# One Nanobody, One Arginine-Rich Site

Arginine is a demanding neighbor. It carries a positive charge that wants an acid or a polar partner, on a long side chain that also offers a flat surface to pack against. The site here has several: R75 and R77 on a strand, R81 and R82 in a loop. Between and around them lie smaller, quieter residues such as T87, G88, S89 and V91. A good binder has to answer the charge and fill the greasy gaps too.

The target is an M48 family metallopeptidase from *Bilophila wadsworthia*, possibly one domain of it. The binder is a nanobody, which reaches the site mainly through its three CDR loops. Every structure and every binding verdict below is computed, and nothing has been measured at the bench.

Target sequence: MRRQKKFLASDEKIGQSVVTGRSQLIQLRVDSDDPETVHKQLFLWYKTQIQKHIAYRLAELCPRIPWLAAVPTWRVRTMRRRWGSCTGSGVITLNTHLIKAPPQCLDYVLLHEIAHLQEHNHSQRYYAVLERLLPNWKAVRRELEAWSPLVLN

Starting nanobody: QVQLVESGGGLVQAGGSLRLSCAASGNLDDALEMGWYRQTPGSQRELVATILVDDGRFAGNTNYVDSVKGRFTISGDNAKNTVYLQMSSLKPEDTAVYYCNLIELSDDESGNINYWGQGTQVTVSS

Computed backbone of the complex, before any changes:
């Protein structure tokens, strides 16, 4: 018989509920009171939330990128020093820790990795997309860099 | 470190079939993708087919260059850490050295690590 344990979330903004430790509760259904099991269930919840958010953002962003034919294949992995990566075949890997960063940082990382799908040093094309889709991208980049020591090891 | 050992190349007549194998050994915890590339003299290596690796296991997500779609199938065997390229309806233009590739996630900002096999020759006679 499964035991259910709840953590309440009072703010739905990604990443605040565990970092600040204030008024932020996440409501979780857990299998046991064991701390290791609670940790695993919390990780699975975070992974699910970031996957949903990535899917939503890609559906909105990708049609607005003129040279991109389709939503790229993507996945999430926990990474210690990187927010994202892209393979030569065009598969994008995104850090599960993005759930903890401000939401606009996800858009920046997505656009940055999508730029790697263009192999031809078309940095002006990339920056044109950034300026149109995320006009404050320089501030967002600085914000993401500030979050890196807090979230990444 | 990862080591890749290819096998299965050779001479085959047009319309024939061939199966390439690539066994991976070493620490595969950070593997992202395995695949096959091919190269003719004087040209860059061309992607042929890839298969996603997730948590040390081959996923069902595959990708193919257009020229081989419907003729080549990439697959993996988790028990042997081996990727296969089943090549059917072979054409003379498929003649190349075929290289196995594994991409490993690097925690270094310099990018992902690529591992390559030694290559195996596939020759398709008309």
């Amino acid at each position: 018989m499964r035991r259910q344990k709840k953590f309440l979330a009072s703010d739905e903004k990604i990443g605040q509920s565990v970092v600040t430790g204030r008024s932020q509760l996440i409501q979780l259904r857990v299998d046991s009171d064991d701390p290791e099991t609670v940790h695993k269930q919390l990780f699975l919840w975070y992974k699910t939330q970031i996957q949903k958010h990535i899917a939503y953002r890609l559906a909105e962003l990708c049609p607005r990128i003129p040279w991109l034919a389709a939503v790229p294949t993507w996945r999430v992995r926990t990474m210690r020093r990187r927010w994202g990566s892209c393979t030569g075949s065009g598969v994008i890997t995104l850090n599960t820790h993005l759930i903890k960063a401000p939401p606009q940082c996800l858009d920046y990382v997505l656009l940055h990795e999508i730029a790697h799908l263009q192999e031809h040093n078309h940095s002006q094309r990339y920056y044109a997309v950034l300026e149109r889709l995320l006009p404050n991208w320089k501030a967002v980049r600085r914000e993401l860099e500030a979050w890196s020591p807090l979230v990444l090891n | 470190q990862v080591q890749l050992v290819e096998s299965g190349g050779g001479l085959v007549q047009a319309g024939g079939s061939l199966r390439l194998s690539c066994a991976a050994s070493g620490n595969l915890d950070d593997a992202l993708e395995m695949g096959w590339y091919r190269q003719t003299p004087g040209s860059q290596r061309e992607l042929v087919a890839t298969i996603l690796v997730d948590d040390g296991r081959f996923a069902g997500n595959t990708n193919y260059v257009d020229s081989v779609k419907g003729r080549f199938t990439i697959s993996g065997d988790n028990a042997k850490n081996t990727v296969y390229l089943q090549m059917s309806s072979l054409k003379p233009e498929d003649t190349a050295v075929y290289y196995c590739n594994l991409i490993e996630l690097s925690d270094d900002e310099s990018g992902n690590i690529n591992y390559w096999g030694q290559g195996t020759q596939v020759t398709v006679s008309s």

In the starting model, CDR1 runs along the strand, with the backbones of D29 and A31 hydrogen-bonding to R77 and that of L32 to R75. CDR2 adds L52 against V91, and CDR3 covers the arginine loop. Each round tests a swap against the parent sequence, meaning the best design so far.

## Round 1: L52V

Can you tell me, is the L52V variant better, worse, or the same as the parent sequence for binding the target?

**Result:** The same, as far as the prediction can tell, so the parent stays. L52, in CDR2, packs on the target's V91, and V52 still does. Valine is smaller but just as greasy, which probably explains the tie. Two contacts elsewhere disappear, A31's backbone bond to R77 and L47's packing on S89, without a clear cost.

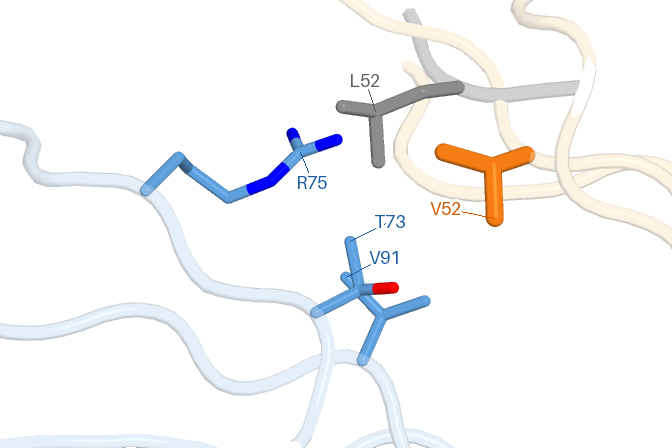
L52V in close-up, with the old side chain gray, the new one orange, and target residues T73, R75 and V91 blue. The close-ups each come from a single predicted structure, whose polar contacts are dashed; the text counts only contacts that most of the models share.

## Round 2: L32F

Can the L32F variant out-bind the parent sequence?

**Result:** No, it is predicted to fall short, and the parent is kept. In CDR1, L32 packs on the target's R75 while its backbone hydrogen-bonds to the same residue. The model can't place the phenylalanine version reliably, so there are no new contacts to read. One plausible reason is size: the bulkier ring may not fit where leucine does.

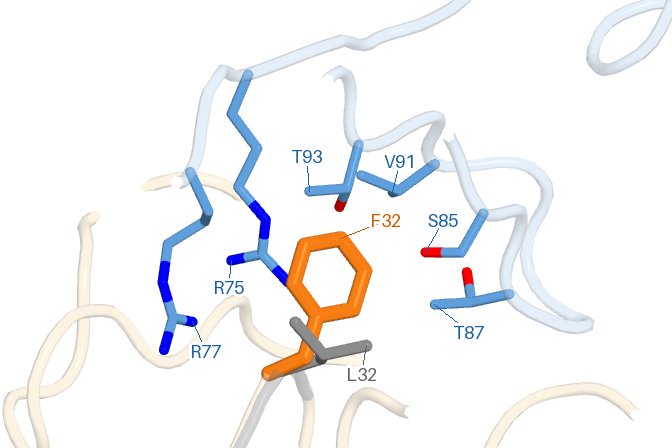
L32F laid onto the earlier design's pose, with target residues R75, R77, S85, T87, V91 and T93.

## Round 3: D107W/N112Q

Is the D107W/N112Q variant worse at binding than the parent sequence?

**Result:** Yes, worse, by prediction, and the parent carries on. Both positions are in CDR3. D107 packs on R80 and R81 and its side chain bonds to the backbone of R81, while N112 hydrogen-bonds to R82. Neither replacement is placed with confidence. Losing an acid beside arginines probably hurts, but the two swaps came together, so the blame can't be divided.

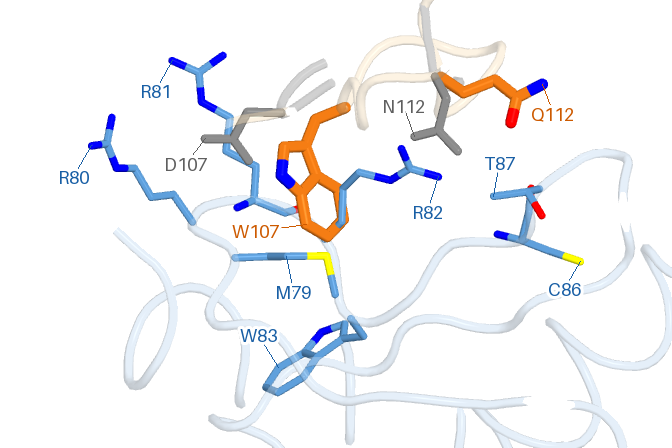
D107W and N112Q laid onto the earlier design's pose, with target residues M79, R80, R81, R82, W83, C86 and T87.

## Round 4: L105T/E109W

I'm tempted to drop L105T/E109W from the panel. Would that mean missing a better binder?

**Result:** No, drop it; predicted binding declines and the parent is unchanged. In CDR3, L105 packs on the target's M79, and E109 sits at the edge of R81 with little contact. No dependable pose emerges for the variant. Threonine is smaller and more polar than leucine, so it may cover M79 less well, though the tryptophan could equally be at fault.

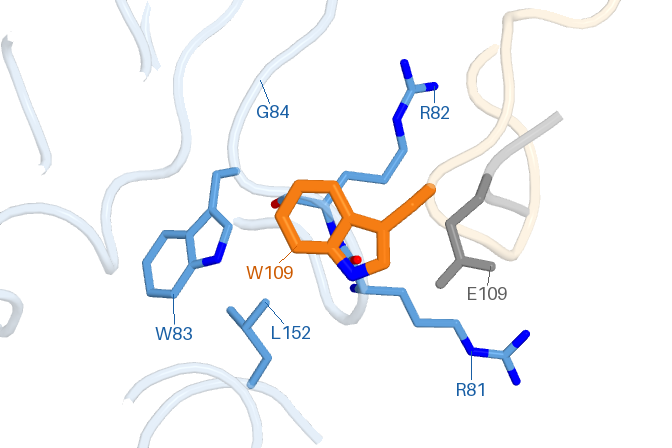
E109W laid onto the earlier design's pose, with target residues R81, R82, W83, G84 and L152.

## Round 5: L32H/L52P

Does the nanobody bind the target better with L32H/L52P?

**Result:** No, worse, the model predicts, so the parent holds. This pair replaces the leucine on R75 (CDR1) and the leucine on V91 (CDR2), and the variant's contacts can't be trusted. Both swaps give up leucine's flexible, greasy side chain, a likely reason for the drop. Which one matters more stays open.

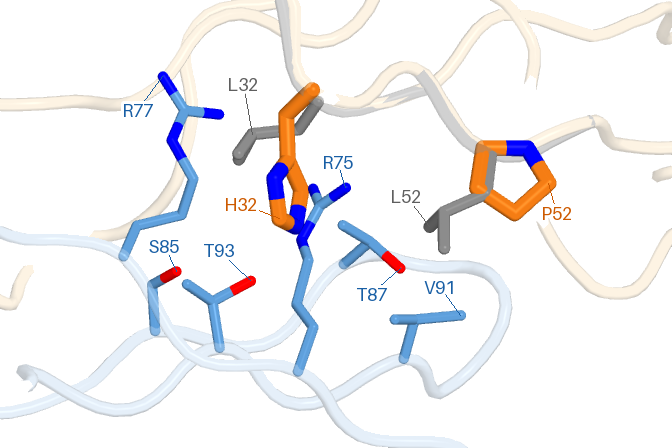
L32H and L52P laid onto the earlier design's pose, with target residues R75, R77, S85, T87, V91 and T93.

## Round 6: D29F/N112D

Can you tell me, is the D29F/N112D variant better, worse, or the same as the parent sequence for binding the target?

**Result:** Worse, in the model's estimate, and the parent remains. D29, in CDR1, bonds to R77 through its backbone; N112, in CDR3, uses its side chain on R82. Neither new residue gets a reliable placement. Phenylalanine removes an acid from an arginine-rich neighborhood, which may contribute, but the pair can't be untangled.

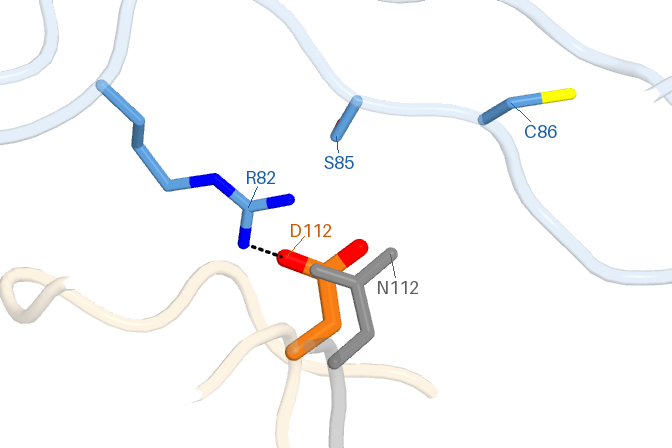
N112D in close-up, with target residues R82, S85 and C86.

## Round 7: N112S

Can the N112S variant out-bind the parent sequence?

**Result:** No, it is expected to bind worse, and the parent goes forward. This time N112 changes alone. The asparagine's bond to R82 has no trustworthy counterpart in the serine version. Serine is shorter and lacks the amide group, so it may simply not reach.

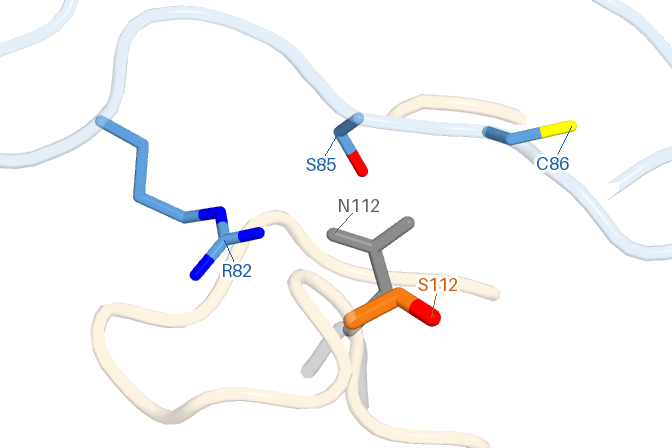
N112S in close-up, with target residues R82, S85 and C86.

## Round 8: D54E

Is the D54E variant worse at binding than the parent sequence?

**Result:** No, it's better, according to the prediction, and D54E joins the parent. D54, in CDR2, has only marginal contact with R77. E54 forms salt bridges with both R75 and R77 and packs on R75. The charge is the same, but glutamate is longer, which likely lets it reach both arginines. Nearby, E33 also picks up a hydrogen bond and packing on T87.

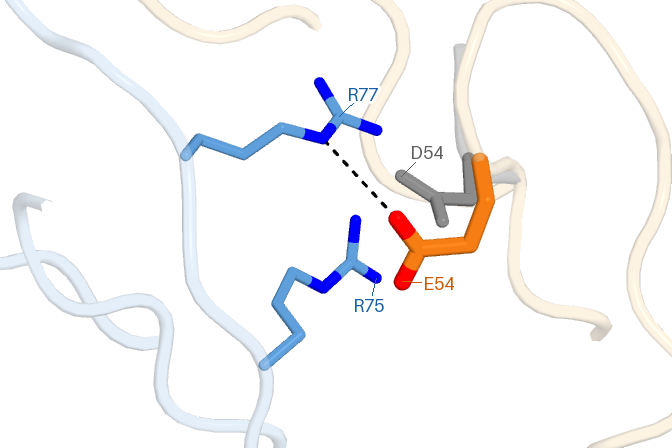
D54E in close-up, with target residues R75 and R77.

## Round 9: A31I/E109D

I'm tempted to drop A31I/E109D from the panel. Would that mean missing a better binder?

**Result:** No, drop it; it is predicted to bind worse, and the parent with E54 stays. A31, in CDR1, bonds to R77 through its backbone, and E109, in CDR3, only grazes R81. The variant has no reliable pose, so the contacts don't explain the decline. Isoleucine's extra bulk is one suspect, but the shorter acid at 109 arrived with it.

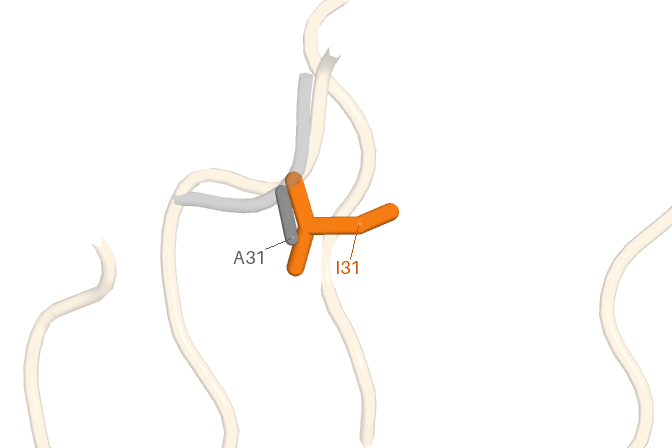
A31I in close-up; no target residue is close enough to be drawn.

## Round 10: L32E/I113Y

Does the nanobody bind the target better with L32E/I113Y?

**Result:** No, far worse, by prediction, and the parent is untouched. L32 now packs on T87 as well as R75, while I113, in CDR3, has no steady contact with the target. The variant can't be placed confidently. An acid near arginines sounds appealing, but glutamate gives up leucine's greasy surface, and that may outweigh the charge. I113Y could share the blame.

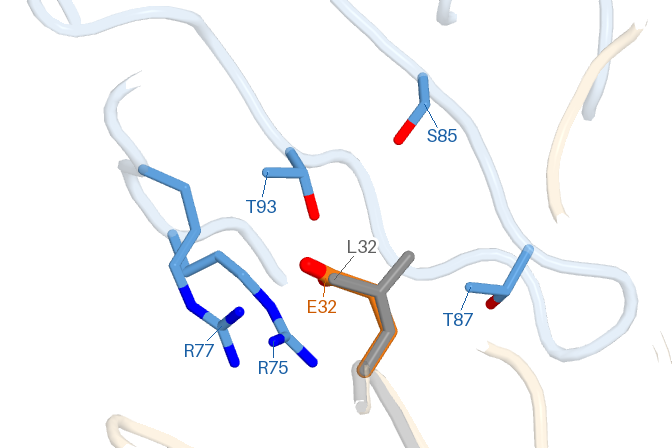
L32E laid onto the earlier design's pose, with target residues R75, R77, S85, T87 and T93.

## Round 11: I103D

Can you tell me, is the I103D variant better, worse, or the same as the parent sequence for binding the target?

**Result:** Better, the model predicts, and I103D enters the parent. I103, in CDR3, packs on the target's T87. D103 keeps that packing and adds a side-chain hydrogen bond to the backbone of G88, a polar contact isoleucine can't make, and the likely source of the gain. The loop also adjusts: G111 and N112 gain bonds to R82 and the backbone of C86, while D107 loses its contacts with R80 and the backbone of R81.

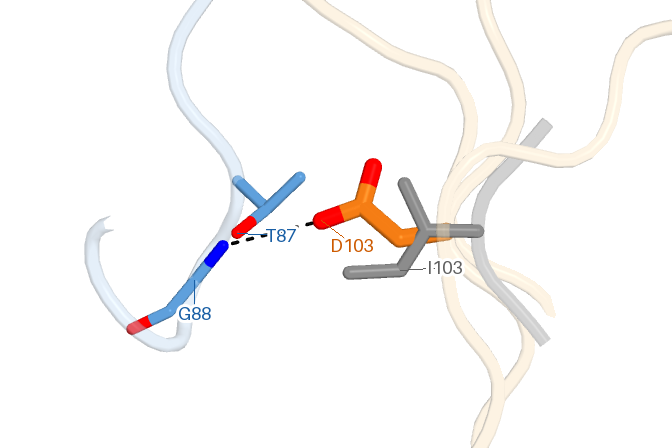
I103D in close-up, with target residues T87 and G88.

## Round 12: S106R

Can the S106R variant out-bind the parent sequence?

**Result:** No, it is predicted to fall short, so the parent is kept. S106, in CDR3, lies at the fringe of R82, and R106 gets no closer. D107 even recovers its contacts with R80 and the backbone of R81, yet the verdict is still worse. Placing a positive charge beside a positive arginine is the probable problem.

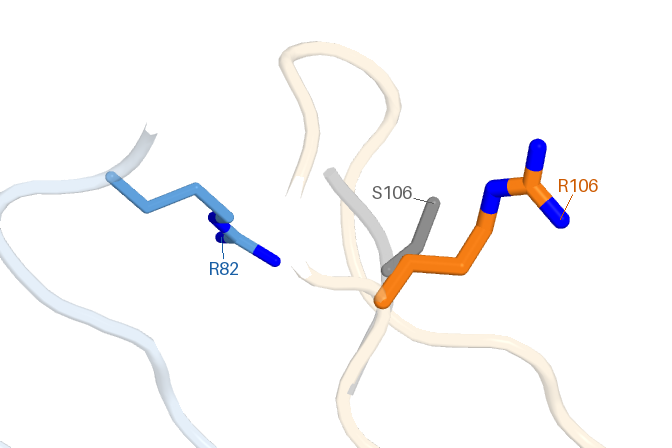
S106R in close-up, with target residue R82.

## Round 13: E109Q/G111N

Is the E109Q/G111N variant worse at binding than the parent sequence?

**Result:** No, they're comparable in the prediction, and the parent doesn't change. E109 makes only slight contact with R81 and R82. Q109 packs on R82 and bonds to the backbones of R81 and W83, while position 111 keeps its backbone bond to R82. L32 loses its packing on R75, which may offset those gains.

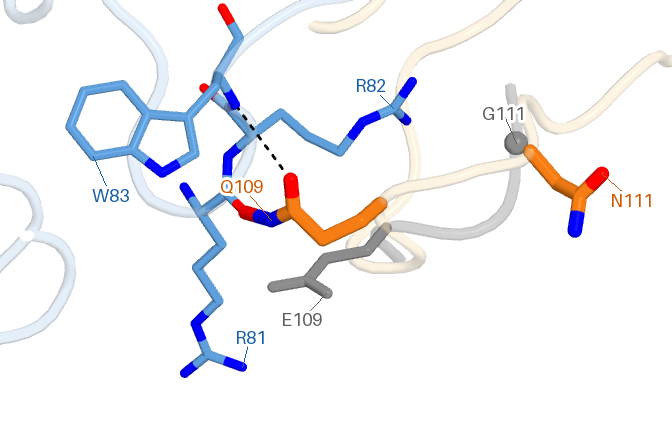
E109Q and G111N in close-up, with target residues R81, R82 and W83.

## Round 14: E109M

I'm tempted to drop E109M from the panel. Would that mean missing a better binder?

**Result:** No, drop it; predicted binding declines, and the parent stands. M109 touches R81 and R82 as lightly as E109 did, and T50 gains packing on S89, so the contacts alone don't account for the loss. Methionine is greasy and can't offer the arginines a polar partner, which may be why.

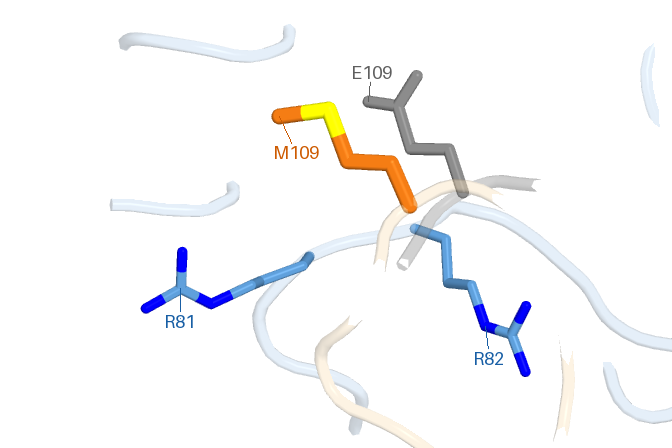
E109M in close-up, with target residues R81 and R82.

## Round 15: N112E

Does the nanobody bind the target better with N112E?

**Result:** No, far worse, by the model's reckoning, and the parent persists. N112's side chain now bonds to both R82 and the backbone of C86. No confident placement exists for E112. Glutamate is longer and charged, so it probably can't stand in for the compact, neutral amide, even with an arginine nearby.

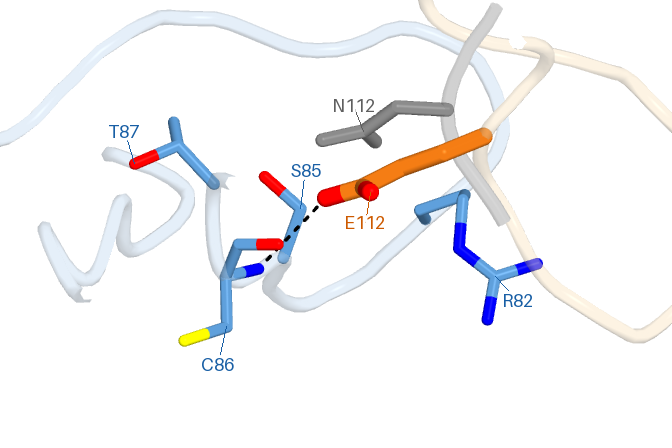
N112E in close-up, with target residues R82, S85, C86 and T87.

## Round 16: E33F

Can you tell me, is the E33F variant better, worse, or the same as the parent sequence for binding the target?

**Result:** Far worse, as predicted, and the parent is retained. E33, in CDR1, hydrogen-bonds to T87 and S89 and packs on T87. Phenylalanine can't make those side-chain hydrogen bonds, which likely explains much of the fall, though its own pose is unreliable.

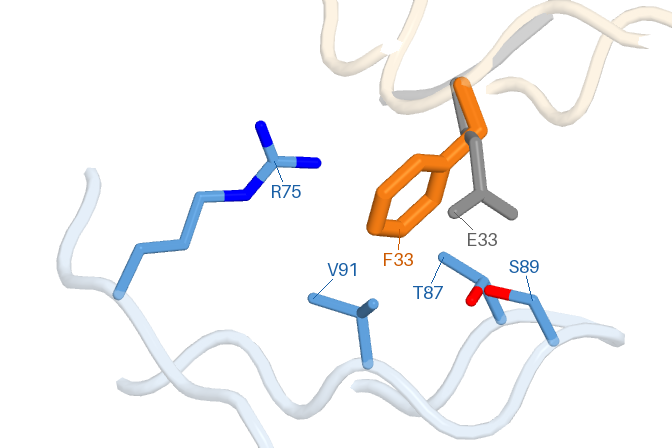
E33F laid onto the earlier design's pose, with target residues R75, T87, S89 and V91.

## Round 17: L52W/E109Q

Can the L52W/E109Q variant out-bind the parent sequence?

**Result:** Yes, it can, in the prediction, and both swaps are carried forward. L52 packs on V91 alone; W52 covers R75 too, as a broad aromatic ring plausibly would. Q109 packs on R82 and bonds to the backbone of R81. E54 loses its packing on R75 but keeps its salt bridges. Credit belongs to the pair, since neither swap was tried alone.

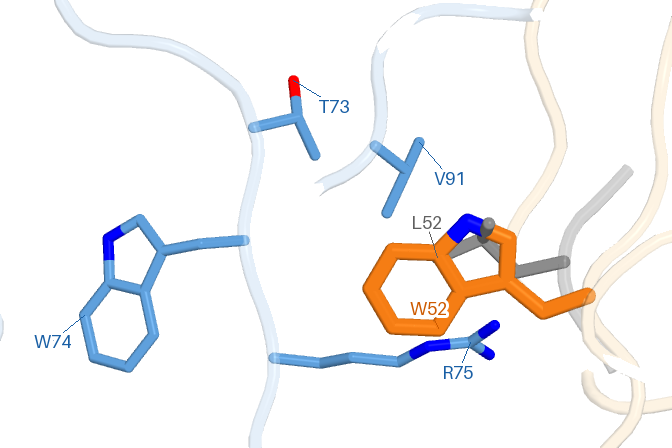
L52W in close-up, with target residues T73, W74, R75 and V91.

## The final design

The overall best is the Round 17 sequence, which carries L52W, D54E, I103D and E109Q. It is predicted to bind far better than the starting nanobody, though confidence in its modelled interface is only moderate.

Final nanobody: QVQLVESGGGLVQAGGSLRLSCAASGNLDDALEMGWYRQTPGSQRELVATIWVEDGRFAGNTNYVDSVKGRFTISGDNAKNTVYLQMSSLKPEDTAVYYCNLDELSDDQSGNINYWGQGTQVTVSS

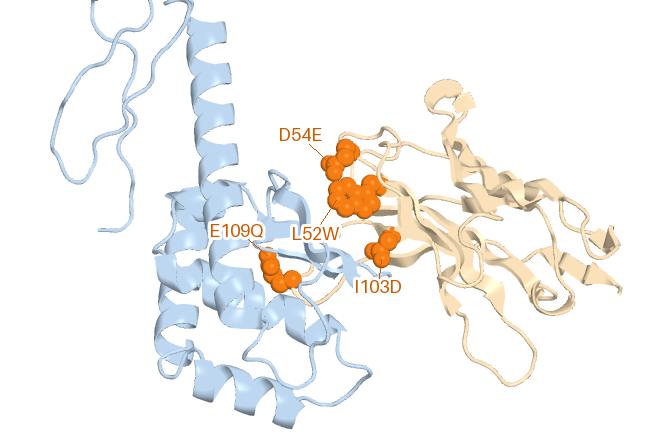
The whole final complex, with the target pale blue, the binder pale orange, and the side chains that differ from the start as orange spheres.

## What this target wants from a binder

The predictions favor answering the strand arginines with an acid that has reach: E54, bridging R75 and R77, does what the shorter aspartate did not. Beside it, position 52 wants a greasy side chain on V91. Valine merely ties with leucine, and tryptophan looks promising, though it was tested only alongside E109Q.

In CDR1, they favor keeping L32 and E33. Phenylalanine fails at both positions, and histidine and glutamate did no better at 32, albeit in paired swaps. In CDR3, D103 suits T87 and G88, and N112 looks hard to replace: serine and glutamate each lose ground alone, and glutamine and aspartate do so in pairs. Position 109 seems to accept glutamine but not methionine.

What to avoid follows from the same chemistry: an added positive charge near R82, a greasy residue where a polar one is bonding, and the assumption that any acid near an arginine will help. L32E/I113Y and N112E are both predicted to be far worse, so the acid's position and length appear to matter as much as its charge.